# Recognition of an N-acetyltransferase surface by a minibinder

The site on this Micromonosporaceae N-acetyltransferase posed a problem of mixed chemistry. Prolines, alanines and aromatic rings offered nonpolar surface, but among them lay arginines and glutamates, whose charges needed water or a polar partner. An 88-residue minibinder had to accommodate both.

Target sequence: MTSDQAAQTSAVDVVAAGALIAEAFADLPTAQWLVADRDVRVRLLGEQFSWFAEHGLKHGVVHTIGDEAVAVWFDNTADAPWIDRYDERLDALVGDRHPRFAMLDATFAENHPHGPHFHLALLATRPDRQGTGLGGRLLERQLARLDEAGVAGYLEAAEPRSAALYARYGFEPLGEPFYLPEDGPPMFPMWREPR

Starting binder: MKLEKFSKKQQRKFSAFFVIYYTALAINILEDTGDIELAREFLIEKITPYLTEEQAEIIAKRVMEKYEEDPNFSRLYDFLEKLFNKLV

Here is the predicted structure of the unmutated complex.
Amino acid sequence: MTSDQAAQTSAVDVVAAGALIAEAFADLPTAQWLVADRDVRVRLLGEQFSWFAEHGLKHGVVHTIGDEAVAVWFDNTADAPWIDRYDERLDALVGDRHPRFAMLDATFAENHPHGPHFHLALLATRPDRQGTGLGGRLLERQLARLDEAGVAGYLEAAEPRSAALYARYGFEPLGEPFYLPEDGPPMFPMWREPR
Amino acid sequence: MKLEKFSKKQQRKFSAFFVIYYTALAINILEDTGDIELAREFLIEKITPYLTEEQAEIIAKRVMEKYEEDPNFSRLYDFLEKLFNKLV
């Protein structure tokens, strides 16, 4: 862990970040496919996303703009352990819903590119602040650092508006889109070479 | 050809992603060059594989006109979404 990562870890509230991301994602087709009941959906995803935010602090980077926007990046330029006891913790959290969460994880893993990159795992803006440019500001912050380091970026766009944002920042389609199983929604993998 | 393995409903969703992706690139071209005809021709070329020729020409024309009139990408996206749903 670098000095920047240690300082970043102490400054970010992963519970609040998880909750913000869960609210921002609540009505996305992927979130609905995972958990049908919206109140349950927000609660379960808020917890899971807090684990992802914590992982980003340990093995990536988390950027925030106040309490309004969050970007969680995972560092895939080196081997790093995954979230401690992830499958056990996920099963305990989601119970009988575990098969769909496992399907999502497996599908994303199957379609994940090889080679060194940073993975934008979560980019979320508080619903009442969406459309005001905060996502772009968070992207600019990390993409500038990736360019300086000569490192590529990767993400899965879940909807057309996000794809347009990513396109403006140099992300390009990577291979074929893929669908989550059991009539799930599409995901649009995108890749960005450093500039 | 690479969309043929998907249902019609799935193909429509992928077409929406590509149309919007290439619209963003066309706007970059317009902003970089100031040449709206170059941007429109680029957009037609890139989205034609996902649409009928008539749909591609209408979308490219109206999208570029809208942005020239109101250079705000968030509002362009809203306009394009409605136009796509009407035509496609």

All structures and outcomes described here were computed predictions, unverified by experiment.

At the start, binder helix 1 laid F14, F17 and Y21 across a patch that included target P160, P173, P177 and F188, while helix 4 met target R161 and A164. Each variant was compared with the incumbent, the best design up to that point.

1. The substitution N28->W loosened the predicted hold on the target. In helix 1, N28 had hydrogen-bonded to target R168 and rested against it. Tryptophan found no lasting contact, and binder A24 also lost R168, suggesting that a small polar side chain suited this arginine better.

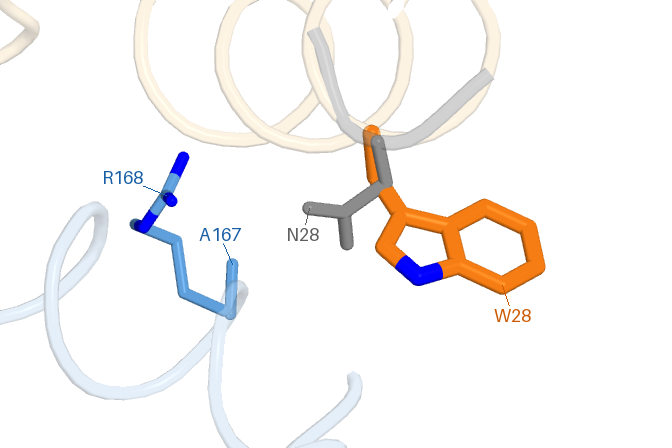
Binder N28->W beside target A167 and R168, with the old side chain gray, the new one orange and target residues blue. Dashes in these pictures mark polar contacts in a single prediction; the discussion ignores those that don't recur across predictions.

2. For F14->L + Y21->W, modelled binding strength shrank. Leucine kept target P186 but gave up P177 and Y179. Tryptophan left target A167 and E172 for P177, F188, P189 and a hydrogen bond to the G175 backbone. Either substitution could have caused the decline.

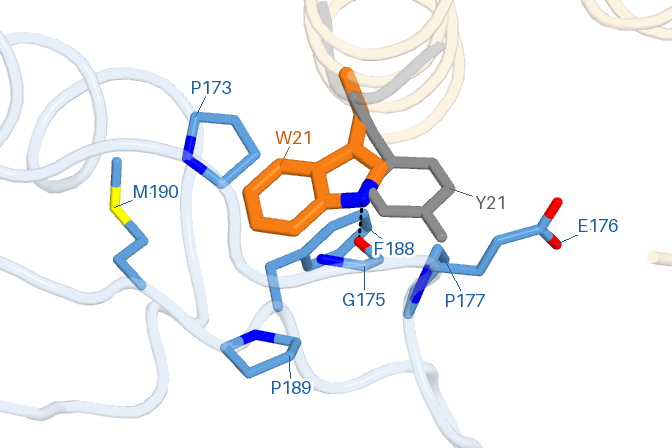
Y21->W, with the old binder laid onto the new pose, near target P173, G175, P177 and F188.

3. Y77->K was a large predicted setback. The helix 4 tyrosine had lain against target P160 and R161, and with lysine the binder could not be placed reliably. Lost nonpolar contact and a positive charge beside arginine were plausible causes.

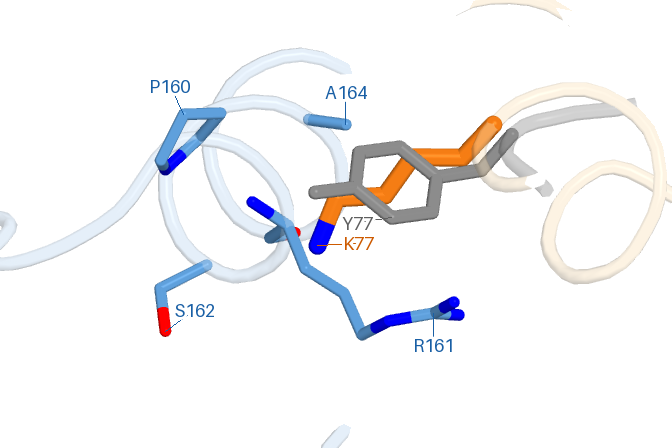
Y77->K, laid onto the earlier design's pose, near target P160, R161 and A164.

4. With Y21->N + Y77->E, the computed hold became far looser. The tyrosines had covered target A167, E172, P173 and M190, and P160 and R161, respectively. No dependable binding arrangement emerged, perhaps because smaller polar groups could not replace the rings.

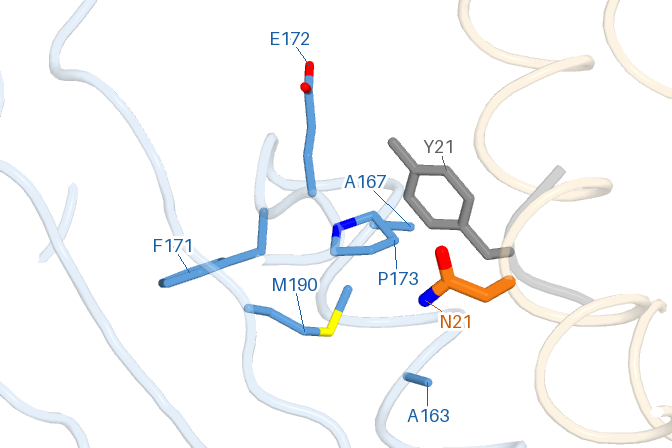
Y21->N among target A167, E172, P173 and M190.

5. For F17->R + Y21->K, expected affinity fell sharply. Binder F17 had nestled against target P160, A163 and F188, next to the patch beneath binder Y21. The binder's placement became uncertain, probably reflecting the cost of burying charges on largely nonpolar surface.

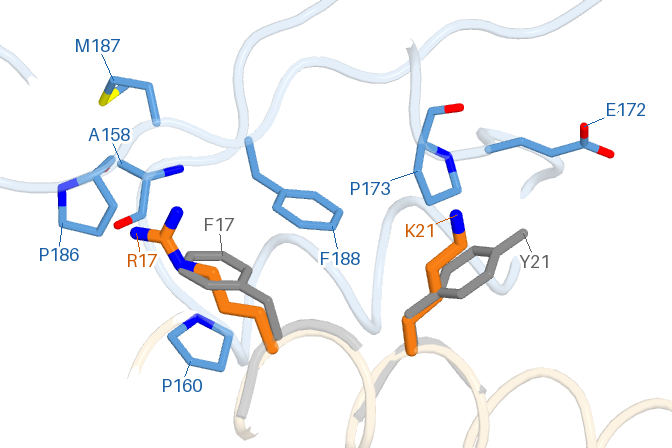
F17->R + Y21->K, laid onto the earlier design's pose, near target P160, P173 and F188.

6. A24->G + Y77->L was a predicted improvement and replaced the start as incumbent. Glycine only grazed target A164 and R168, where alanine had packed, while leucine kept target R161 and exchanged P160 for A164. Binder L25 reached target A167, and binder N28 and S74 gained backbone-mediated hydrogen bonds with target R168 and R161, respectively. The smaller residues may together have let the helices settle closer.

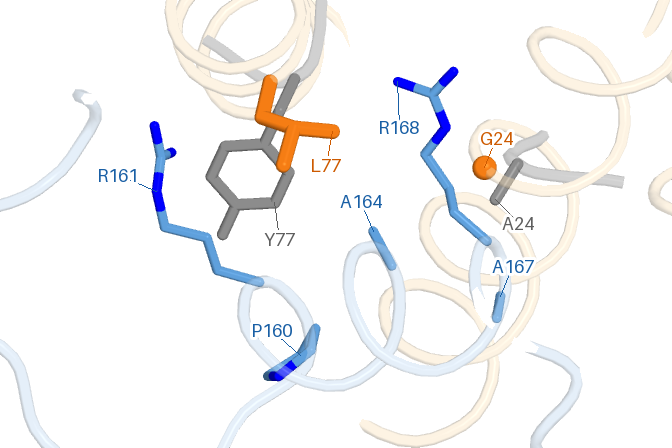
A24->G + Y77->L beside target P160, R161, A164 and R168.

7. E81->Q left the modelled hold neither tighter nor looser. In the incumbent, E81 on helix 4 formed a salt bridge with target R161, whereas glutamine made no persistent contact. The bridge seemed dispensable, possibly because binder D78 also paired with that arginine. The incumbent kept E81.

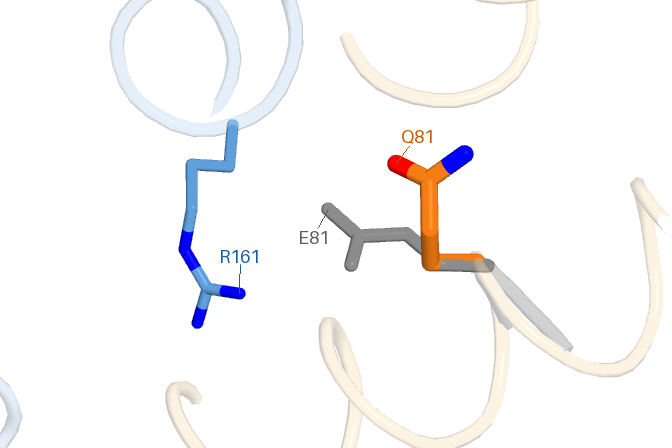
E81->Q beside target R161.

8. For F17->D + N28->D, predicted binding weakened greatly, and no reliable complex emerged. The pair removed the ring that met target P160, A163 and F188 and the amide that bonded to target R168. A carboxylate on the nonpolar patch was a likely liability, although its effect was not isolated.

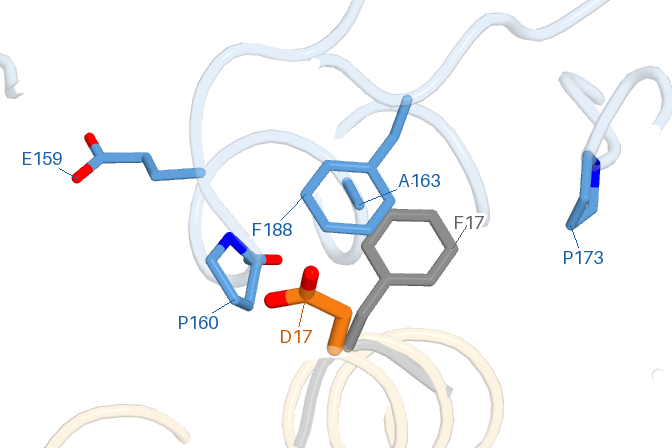
F17->D, laid onto the earlier design's pose, near target P160, A163 and F188.

9. F6->W + E31->Y was computed to be neutral and was not retained. Either ring at binder loop position 6 lay against target Y179. Tyrosine replaced the salt bridge to target R168 with packing, while small gains and losses elsewhere may have cancelled.

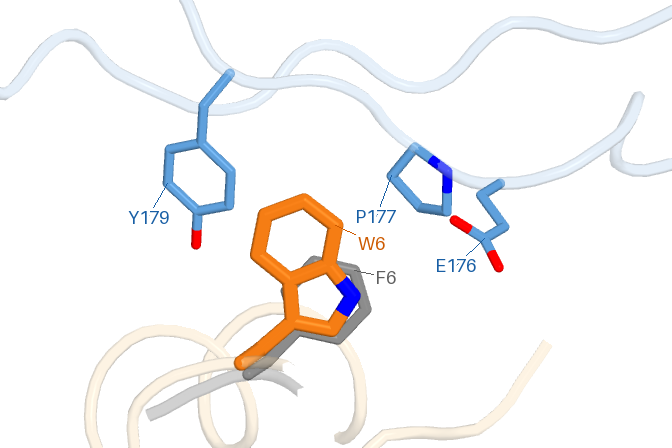
F6->W near target E176, P177 and Y179.

10. F14->I made the predicted hold far tighter and was carried forward. In the incumbent, this helix 1 phenylalanine touched target P177, Y179 and F188. Isoleucine kept only P177, while binder F17 gained target M190. The compact branched side chain may have helped its neighbour seat, but the contacts did not explain so large a gain.

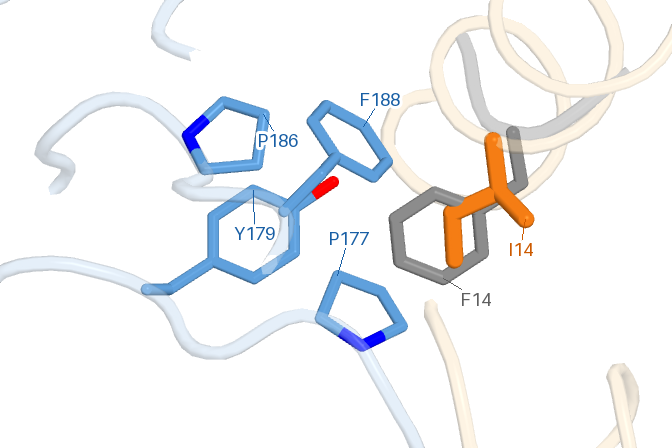
F14->I among target P177, Y179, P186 and F188.

11. For L25->R, modelled binding strength persisted, and the incumbent stood. Both side chains met target A167 from helix 1, with some reshuffling of nearby contacts. Arginine's hydrocarbon stem presumably stood in for leucine while its charge stayed in water.

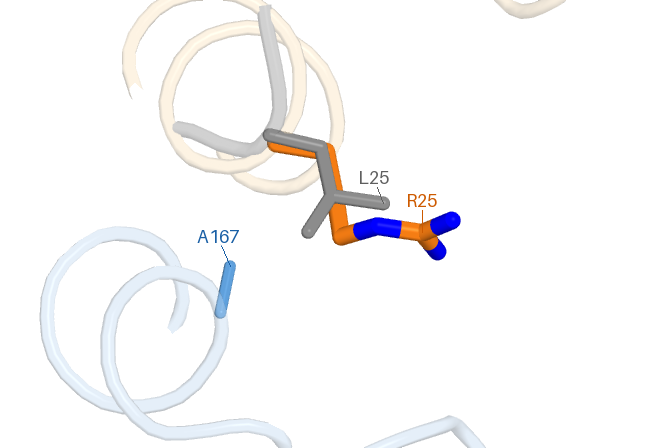
L25->R beside target A167.

12. A16->F amounted to a neutral change in the prediction and was set aside. The helix 1 alanine had scarcely reached target P160, whereas phenylalanine rested on it. The added contact brought no evident benefit.

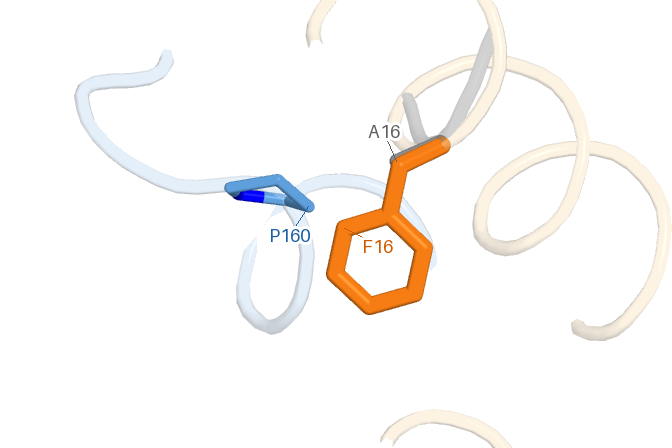
A16->F beside target P160.

13. K13->E tightened the computed hold and entered the incumbent. Glutamate preserved lysine's contact with target P186 and added a hydrogen bond from helix 1 to target Y179. A carboxylate can accept a bond from a tyrosine hydroxyl, as lysine cannot, which probably accounted for the gain.

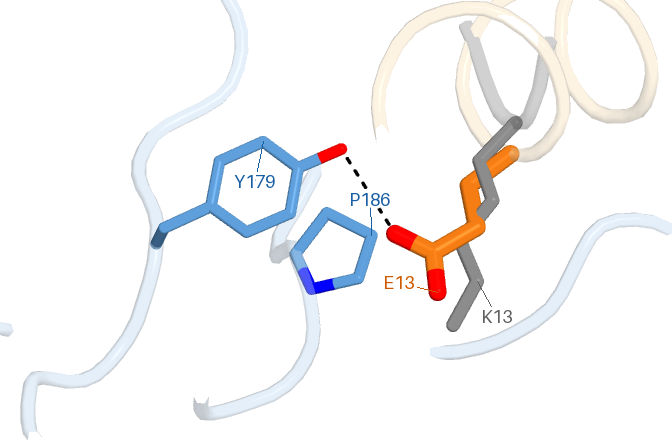
K13->E beside target Y179 and P186.

14. For F17->S + L77->D, expected binding strength dropped steeply. Serine still touched target P160 and F188 but lost A163. Aspartate formed a salt bridge with target R161 but lost A164, and binder N28 no longer bonded to the target R168 backbone. The new ion pair apparently could not repay the lost packing.

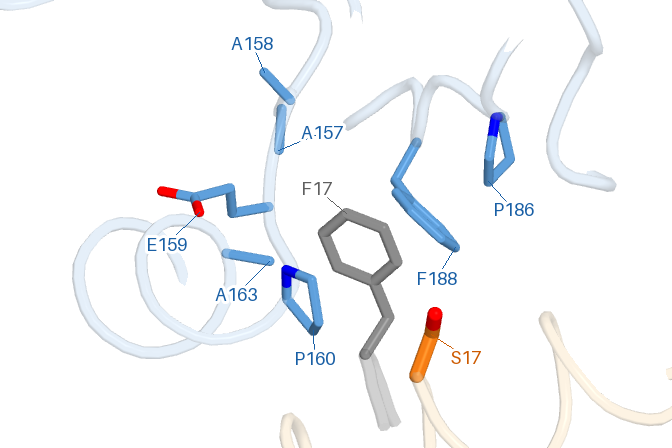
F17->S among target P160, A163, P186 and F188.

15. F17->M + F73->W was a major predicted setback. Methionine retained target P160, A163 and F188, and tryptophan on helix 4 retained target A164 and R168. These unchanged partners left the result unexplained, although shape may have mattered at either position.

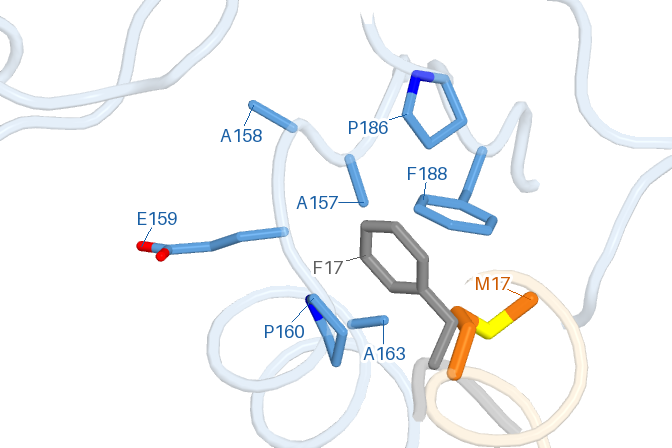
F17->M among target P160, A163, P186 and F188.

16. With F18->Y + I20->F, the modelled hold grew tighter, and both helix 1 substitutions were kept. Tyrosine stayed on target P173, while phenylalanine added target R161 to isoleucine's partners, P160 and A164. Binder A16 also settled against target P160. Broader coverage of the target helix was a plausible cause, but neither substitution was tested alone.

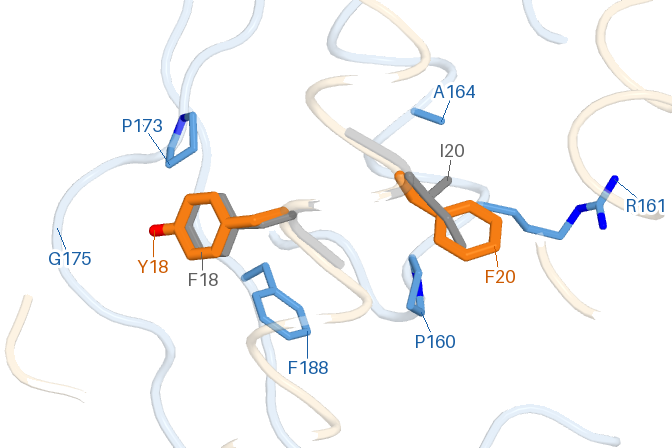
F18->Y + I20->F near target P160, R161, A164 and P173.

17. For Q10->K + Y21->F, predicted affinity held steady, and the incumbent remained. Lysine preserved the packing and backbone hydrogen bond with target Y179, and phenylalanine kept target A167, E172, P173 and M190. The ring at binder position 21 thus seemed to matter more than its hydroxyl.

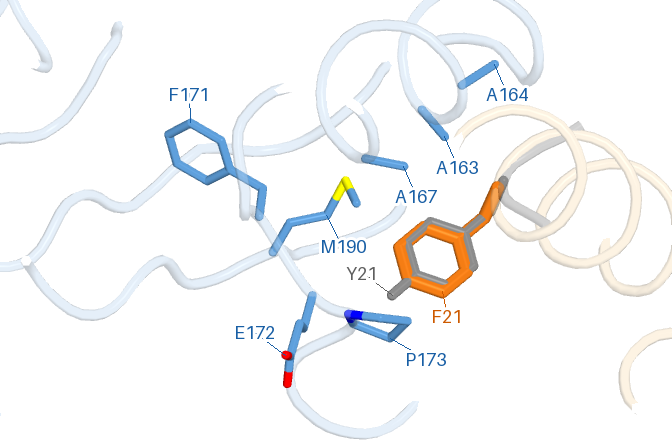
Y21->F among target A167, E172, P173 and M190.

The best design carried K13->E + F14->I + F18->Y + I20->F + A24->G + Y77->L. Its interface was modelled with confidence, and its predicted binding was far better than that of the start.

Final binder: MKLEKFSKKQQREISAFYVFYYTGLAINILEDTGDIELAREFLIEKITPYLTEEQAEIIAKRVMEKYEEDPNFSRLLDFLEKLFNKLV

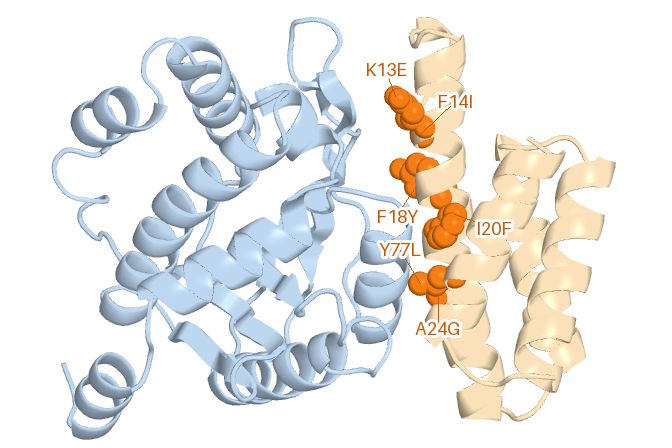
The final complex, with the target pale blue, the binder pale orange and side chains that differ from the start as orange spheres.

The predictions favored a nonpolar core on binder helix 1: phenylalanine at 17 against target A163 and F188, a six-membered ring at 21 over target P173 and M190, and isoleucine at 14 on target P177. Binder Y18 with F20, and G24 with L77, were favored as pairs. Around this core, the preferred polar partners were binder E13 for target Y179 and binder N28 for target R168, whereas the salt bridges from binder E31 and E81 appeared replaceable. The predictions argued against tryptophan at 28 and lysine at 77 and, on the evidence of paired substitutions only, against charged or small polar side chains at 17 and 21 and acidic ones at 77.